# Designing an antibody against a ribosomal subunit interface protein

The target is ribosomal subunit interface protein from Candidatus Staskawiczbacteria.

Target sequence: MNIIIKTKNLELTASLQEFIEEKIGGLKKFTKILQKDSSEGFFVEIGRETNHHRKGDIFRAEARVHLPQKTLVAVSEKDDLKRAIVEVKDELQQEIKKYKLKKTELLIRKQRKIDTL

Starting antibody Fv, numbered sequentially along each chain: VH: DVQLQESGPSLVKPSQTLSLTCSVTGDSLYFPMASWIRKFPGNRLEYMGYVYNPENIFYNPSLKSRISITRDTSKNQYYLDLNSVTTEDTATYYCANEFLEYWGQGTLVTVSA VL: DIVLTQSPATLSVTPGNSVSLSCRASQSVSKRLHWYQQKSHESPRLLIKFTKYRESGIPSRFSGSGSGTDFTLSINSVETEDFGMYFCQQSNDWPYTFGGGTKLEIK

In silico complex, binder last:
Amino acid sequence: MNIIIKTKNLELTASLQEFIEEKIGGLKKFTKILQKDSSEGFFVEIGRETNHHRKGDIFRAEARVHLPQKTLVAVSEKDDLKRAIVEVKDELQQEIKKYKLKKTELLIRKQRKIDTL
Amino acid sequence: DVQLQESGPSLVKPSQTLSLTCSVTGDSLYFPMASWIRKFPGNRLEYMGYVYNPENIFYNPSLKSRISITRDTSKNQYYLDLNSVTTEDTATYYCANEFLEYWGQGTLVTVSA
Amino acid sequence: DIVLTQSPATLSVTPGNSVSLSCRASQSVSKRLHWYQQKSHESPRLLIKFTKYRESGIPSRFSGSGSGTDFTLSINSVETEDFGMYFCQQSNDWPYTFGGGTKLEIK
Repeated sequence: MNIIIKTKNLELTASLQEFIEEKIGGLKKFTKILQKDSSEGFFVEIGRETNHHRKGDIFRAEARVHLPQKTLVAVSEKDDLKRAIVEVKDELQQEIKKYKLKKTELLIRKQRKIDTL
Repeated sequence: DVQLQESGPSLVKPSQTLSLTCSVTGDSLYFPMASWIRKFPGNRLEYMGYVYNPENIFYNPSLKSRISITRDTSKNQYYLDLNSVTTEDTATYYCANEFLEYWGQGTLVTVSA
Repeated sequence: DIVLTQSPATLSVTPGNSVSLSCRASQSVSKRLHWYQQKSHESPRLLIKFTKYRESGIPSRFSGSGSGTDFTLSINSVETEDFGMYFCQQSNDWPYTFGGGTKLEIK
């Protein structure tokens, strides 16, 4: 499975599922080369929270992806569920970028060692 | 709706291997992985390691040569082996998920001659 | 390894008063700092993850703040069920590490 979706205190409609698959699923192109087996994809949890200090609902989105040597996680709370999902996508994309840069730096270091032998 | 339970011996002799099992019931979507944590006398906690799959196993470097964490996905069980124990390994041992959202009840293991 | 230093080691408080518990990291852990409560004879319980996000079922009197190296758990109007040990834990760098704990006890 490429994306596992869990809900808390809200209904997962087909429209919402499509939105999640578009936004979070769009990150697969950045992780595909990093994962030899793409069957281990993204875990997404979305939920409605009740906040007695404030009027209206607060929504939480959380997403995780397991990459070689690291799990990347992003969490967001917003008064709009779709905005929480977008922020989680943006944060995960930044974490994937950092992971790729660190992996690239390690490869360059290894090549330098080979070149100096 | 996830439950974890540790099982194994409560008393182990020095130089032996400590072997524990974590049994997981409930929603398996939360548990492709398990962690082992121990609490020493005096309230010090140590994250021992975790396993996600056979290619992603993480051990605390302080335990690297002594620790093994494995799983049997057909039984929803995770195993901790700690070799060559000493009295300093006396602790309460817990299993949990990677981010410690769900914990077992813990099992006290005493290492004594 | 990242060292987490919790202070004070023991905090005595009368129920109804508010307290703050400190956790300081030896290097930046970004926002990847989590708080646990452990009462006598119980397993640890996750209170707050990623600095400020309360787990489901945790009372709103608990809140977290901070970033980088300095983090605070606040308990507004302490209740008798809140007494016990509190631990911080970082998940920024492997191995993940815990603080030494703060004991919250009745004054």

All structures and binding changes here are computed predictions, and none has been confirmed by measurement.

## Heavy-chain CDR-H1 and its partners

The first design is heavy-chain M33A + F99Y. M33 rests against target H66, while F99, in CDR-H3, covers target R64, T71 and V73. The pair is predicted to destabilize the complex, so the starting antibody remains the current lead. A33 no longer reaches H66, and Y99 keeps the same neighbors but adds a hydroxyl that may suit the site poorly. Either replacement could be responsible.

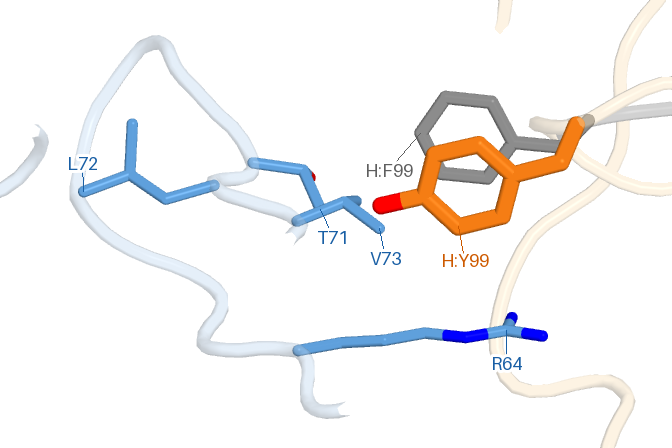
Heavy-chain F99Y beside target R64, T71, L72 and V73, with the old side chain in gray, the new one in orange and target residues in blue. The close-ups each come from a single predicted structure, whose polar contacts are dashed; a bond that most other predictions lack is treated as absent in the text.

Next comes heavy-chain Y30E + F58H. Y30 lies against target K6 and F43 and hydrogen bonds to E45, and F58 touches target Q69. Predicted affinity falls steeply, and the pair is dropped. No reliable binding geometry emerges. Plausibly, a glutamate is a poor companion for the greasy F43 and acidic E45, though F58H may contribute.

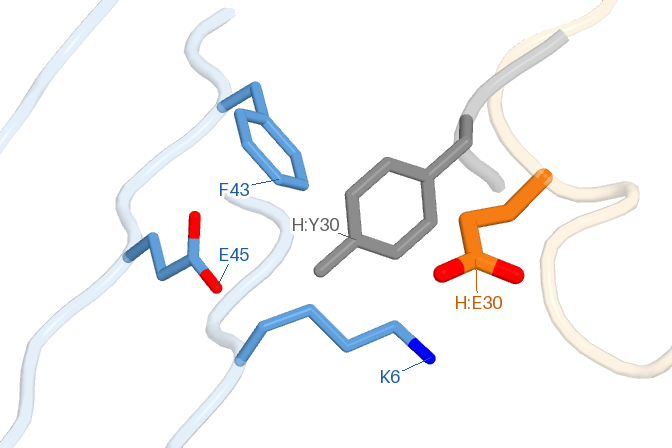
Heavy-chain Y30E laid onto the earlier design's pose, with target K6, F43 and E45.

Heavy-chain Y30W + light-chain R32L changes the same tyrosine along with an arginine that forms a salt bridge to target E95. This is predicted to be neutral, leaving the lead unchanged. W30 spreads across target I4, K6, F43, V44 and E45, while L32 loses touch with the target. The broader ring may offset the missing bridge, or neither change may matter much.

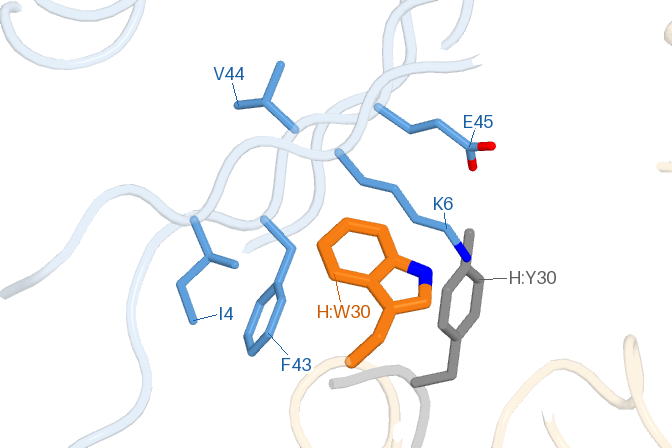
Heavy-chain Y30W with target I4, K6, F43, V44 and E45.

In heavy-chain L29V + Y30F, the tyrosine changes together with its neighbor, which leans on target K6. Predicted affinity holds steady, and the lead stays. V29 only grazes target F43, while F30 contacts K6, F43, V44 and E45. The tyrosine's hydrogen bond appears dispensable when a nonpolar surface remains.

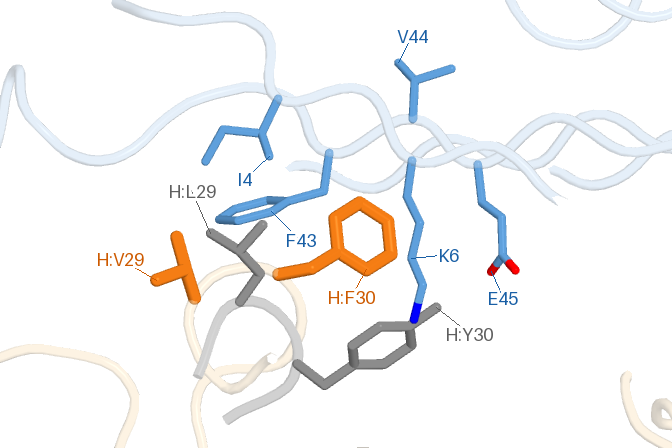
Heavy-chain L29V + Y30F with target I4, K6, F43, V44 and E45.

## Around target H66 to V73

Heavy-chain F99L + light-chain W94Y alters the ring over target R64, T71 and V73, plus a CDR-L3 tryptophan with no lasting target contact. The result is a predicted gain, and this design becomes the current lead. L99 keeps the same partners, Y94 reaches target Q69 and K70, and the antibody shifts its position. A smaller residue at 99 may let the surfaces settle together, but the new tyrosine contacts could equally explain the gain.

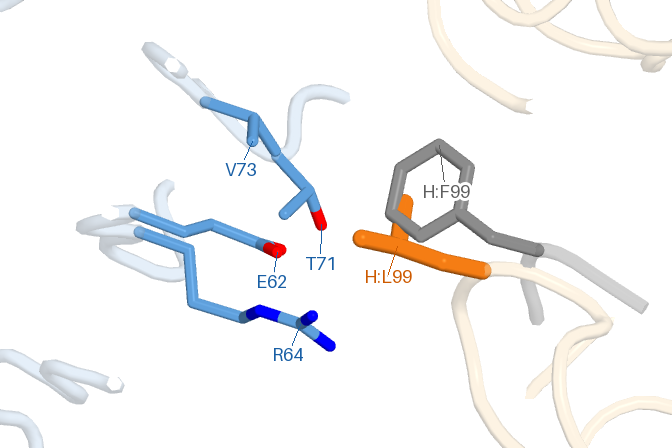
Heavy-chain F99L with target E62, R64, T71 and V73.

On that background comes heavy-chain F31S + N56D. F31 has no persistent partner, and N56, in CDR-H2, now hydrogen bonds to the backbone of target L67. The pair is predicted to stabilize the complex and joins the lead. S31 also stays clear of the target. D56 hydrogen bonds to target H66 and the Q69 backbone while nestling against H66 and P68. A short carboxylate is a good acceptor for histidine and backbone NH groups, making D56 the likelier contributor, though it is not tested alone.

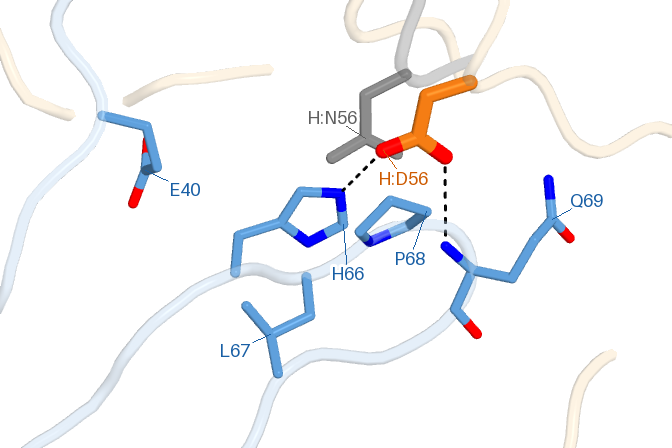
Heavy-chain N56D with target E40, H66, L67, P68 and Q69.

Heavy-chain M33P + Y52F changes residues that both touch target H66, with Y52 also meeting E40. The replacements are predicted to be tolerated, without displacing the lead. F52 keeps the tyrosine's partners, while P33 gives up H66. Farther away, light-chain S56 gains a hydrogen bond to target K8 and light-chain F50 leaves V75. The methionine's contact seems expendable, so its absence alone may not explain the first design's predicted loss.

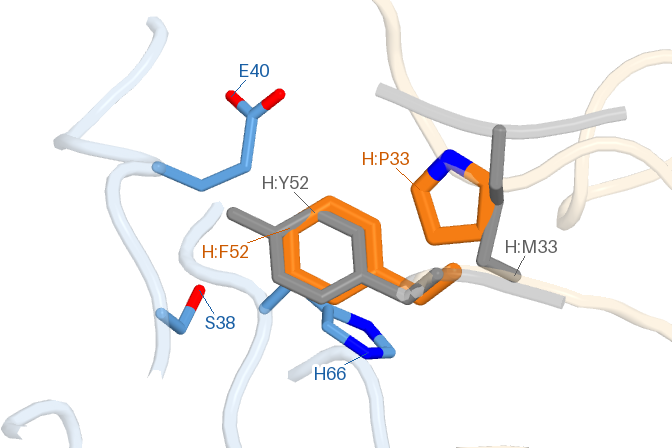
Heavy-chain M33P + Y52F with target S38, E40 and H66.

In the lead, heavy-chain P32 brushes target E40, and heavy-chain E98 hydrogen bonds to target H66 and T71. Making P32Q + E98D brings no clear predicted change, so neither is kept. Q32 sits away from the target, and the shorter D98 holds T71 but loses H66. Heavy-chain L29 picks up target I4 and F43, which may compensate.

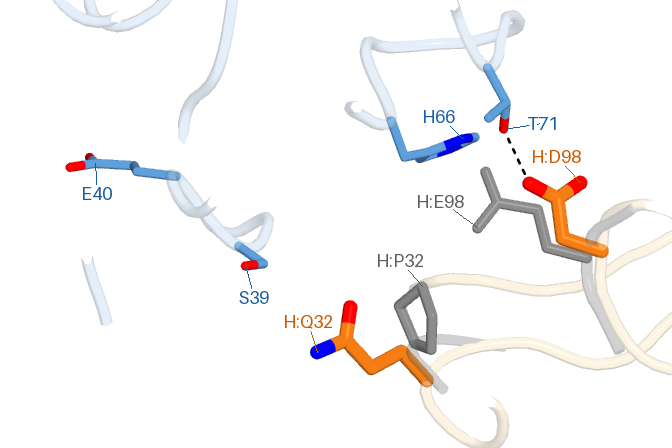
Heavy-chain P32Q + E98D with target S39, E40, H66 and T71.

Heavy-chain Y52F + light-chain N92D revisits the ring against target E40 and H66, together with a residue whose backbone hydrogen bonds to target K70. The combination is predicted to be neutral and is set aside. Both positions keep their contacts, presumably because these depend on the ring and the backbone, which survive the replacements.

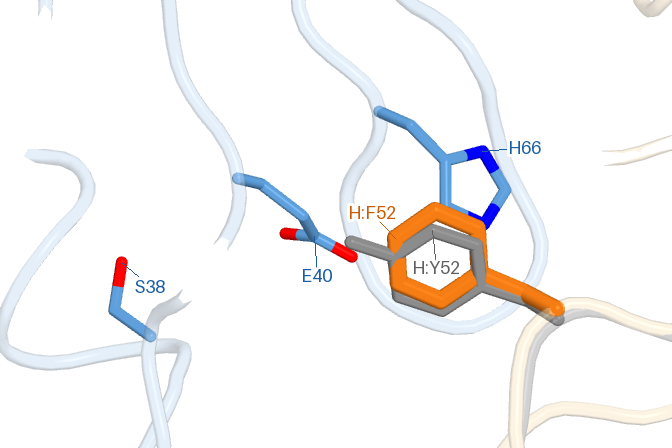
Heavy-chain Y52F with target S38, E40 and H66.

## The target's P68 loop and E95 helix

Heavy-chain D56Y + light-chain R32T replaces the aspartate at target H66, P68 and Q69, and the arginine that bridges to target E95 while sitting near the like-charged K70. This is predicted to be deleterious, and the lead stands. Y56 lies against target K36, L67 and P68, bonding to the K36 backbone, and T32 makes no lasting contact. Heavy-chain Y50 and E98 also lose H66. New links from light-chain S56 to target K8 and light-chain D93 to target K102 apparently cannot make up for this disruption.

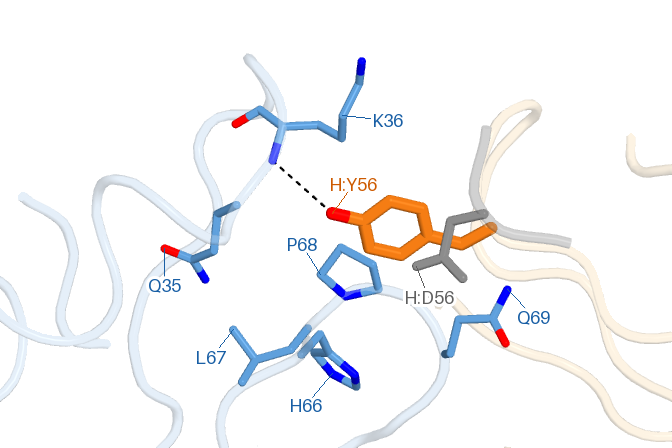
Heavy-chain D56Y with target Q35, K36, H66, L67, P68 and Q69.

Light-chain K31P + R32F changes that arginine again, along with a lysine that has no regular target partner. A large predicted loss rules the pair out, and the model cannot place the antibody reliably. Since R32L was tolerated in an earlier pair, the missing salt bridge is probably not the whole explanation. Proline may distort CDR-L1, or phenylalanine may fit badly.

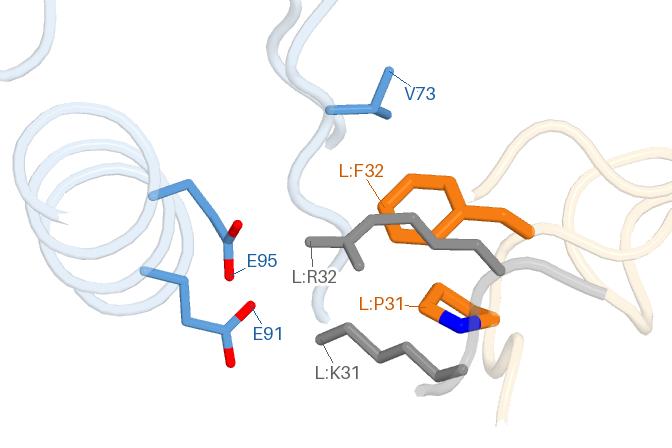
Light-chain K31P + R32F with target V73, E91 and E95.

## Target F43, H66 and their surroundings

Heavy-chain Y30A + D56A trims the tyrosine, which in the lead rests on target I4 and F43, and the aspartate at target H66, P68 and Q69. Predicted affinity falls sharply, so the lead keeps both originals. A30 just skims H66 and A56 just skims Q69, while heavy-chain M33, Y50 and E98 all let go of H66. Removing a hydrophobic contact and a polar anchor together probably loosens the heavy chain's grip, though their shares cannot be separated.

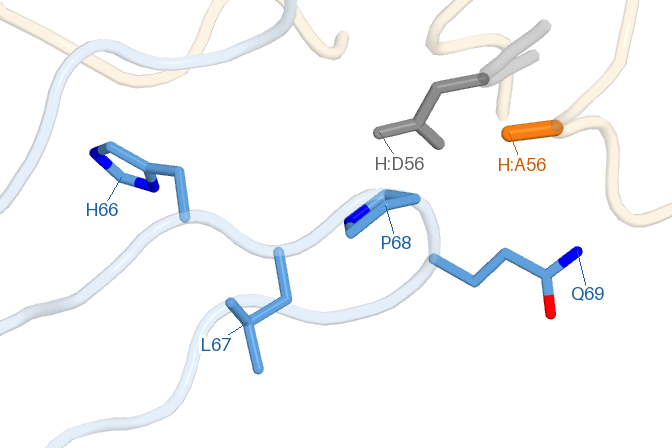
Heavy-chain D56A with target H66, L67, P68 and Q69.

Heavy-chain M33P + light-chain N92D combines changes to the methionine on target H66 and the asparagine whose backbone binds target K70. They are predicted to be tolerated, with no advantage over the lead. P33 again loses its contact and D92 retains the backbone bond, suggesting that neither original side chain is essential.

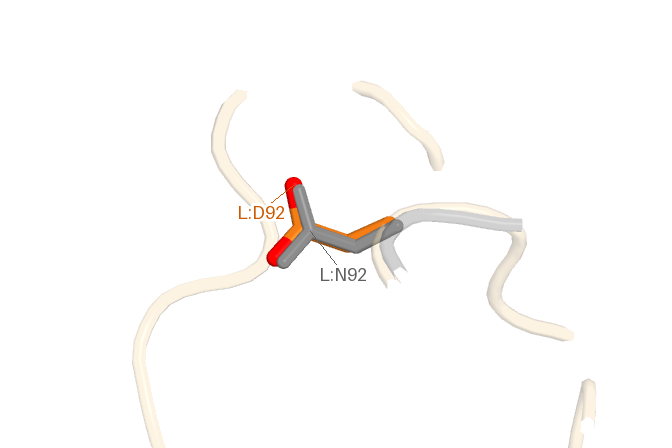
Light-chain N92D, with no target residue close enough to be drawn.

Heavy-chain Y52F + E98D pairs the ring at target E40 and H66 with the acid bonded to target H66 and T71. Predicted affinity is about the same, and the lead is retained. F52 keeps its partners and D98 bonds only to T71, while heavy-chain Y50 gains a hydrogen bond to target Q69 and light-chain F50 slips off V75. Reaching T71 seems to be enough for the acid at 98.

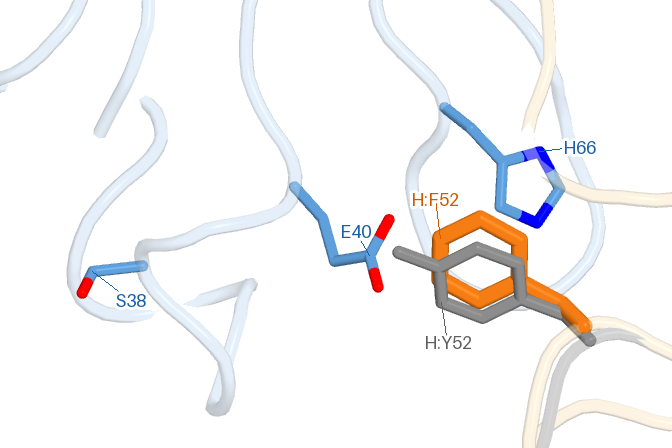
Heavy-chain Y52F with target S38, E40 and H66.

Heavy-chain Y30L + Y52H replaces the rings on target I4 and F43 and on target E40 and H66. The design is predicted to be neutral and is not carried forward. L30 covers the same patch, suggesting that hydrophobic bulk matters more there than aromaticity. H52 keeps its neighbors, and both it and heavy-chain S31 hydrogen bond to E40, perhaps balanced by heavy-chain D56 losing target P68.

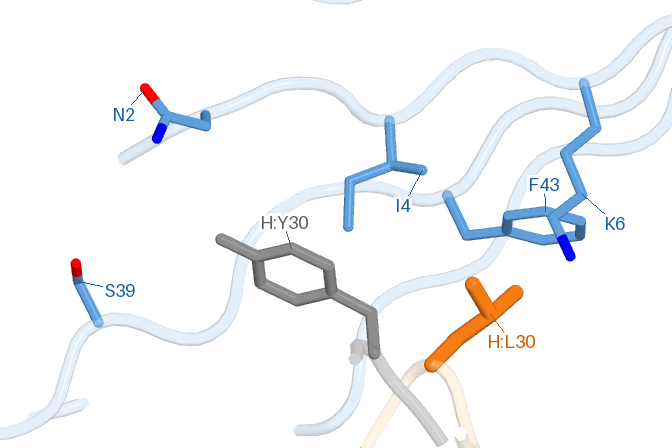
Heavy-chain Y30L with target N2, I4, K6, S39 and F43.

Heavy-chain S28G + D56H changes a serine with no stable target contact and the aspartate bonded to target H66 and Q69. It is predicted to be damaging and is discarded. G28 grazes target K6, and H56 still touches H66 and P68 but without the hydrogen bonds. Heavy-chain L99 loses target T71, while heavy-chain Y30 gains R64 and S31 and P32 gain F43. The missing bonds are a likely cause, although glycine may also loosen CDR-H1.

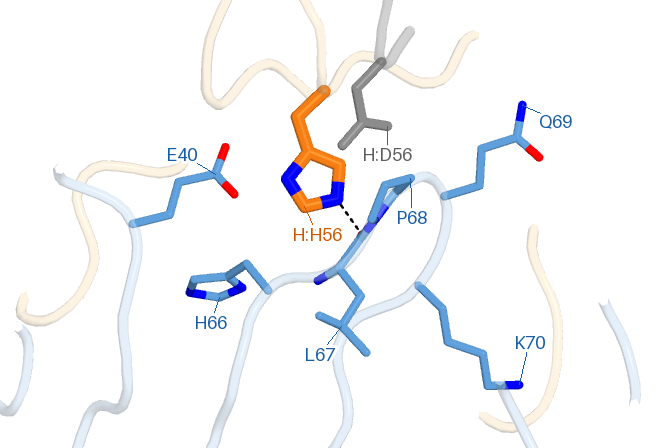
Heavy-chain D56H with target E40, H66, L67, P68, Q69 and K70.

## What this target wants

The best design carries heavy-chain F31S + N56D + F99L and light-chain W94Y. Its modelled interface is confident, with a large predicted gain over the start.

Its sequence: VH: DVQLQESGPSLVKPSQTLSLTCSVTGDSLYSPMASWIRKFPGNRLEYMGYVYNPEDIFYNPSLKSRISITRDTSKNQYYLDLNSVTTEDTATYYCANELLEYWGQGTLVTVSA VL: DIVLTQSPATLSVTPGNSVSLSCRASQSVSKRLHWYQQKSHESPRLLIKFTKYRESGIPSRFSGSGSGTDFTLSINSVETEDFGMYFCQQSNDYPYTFGGGTKLEIK

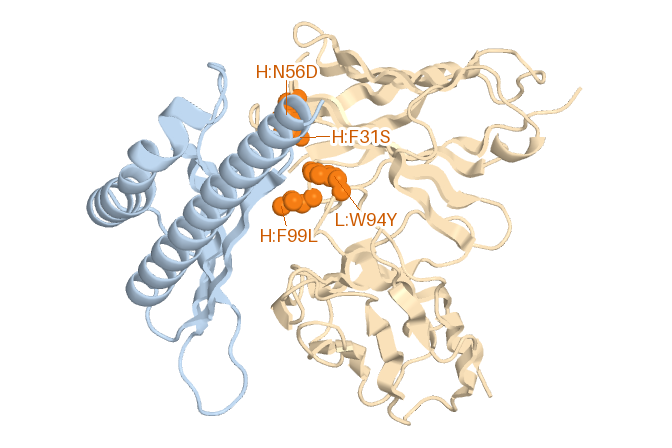
The final complex, with the target in pale blue, the antibody in pale orange and side chains that differ from the start as orange spheres.

The predictions favor a grip centered on target H66 through V73. Heavy-chain 56 does best as aspartate, bonding to H66 and the Q69 backbone. Around it, they favor a ring at heavy-chain 52, an acid at heavy-chain 98 for T71, and leucine at heavy-chain 99 paired with tyrosine at light-chain 94. Heavy-chain 30 suits a sizable hydrophobic side chain near target F43, whether Y, F, W or L.

The modelled interface also includes light-chain F50 and Y53 around target V75, and salt bridges from heavy-chain D27, E55 and E101 to target K6, K36 and R64, and from light-chain K49 to target E62. None of these positions is varied, so their importance is untested. Light-chain R32 is sensible to keep for target E95, while heavy-chain 33 and light-chain 92 show some freedom.

The predictions argue against glutamate or alanine at heavy-chain 30, against tyrosine, alanine or histidine at heavy-chain 56, and against heavy-chain M33A + F99Y and light-chain K31P + R32F. All these warnings come from paired replacements, with the repeated pattern at heavy-chain 56 the most consistent.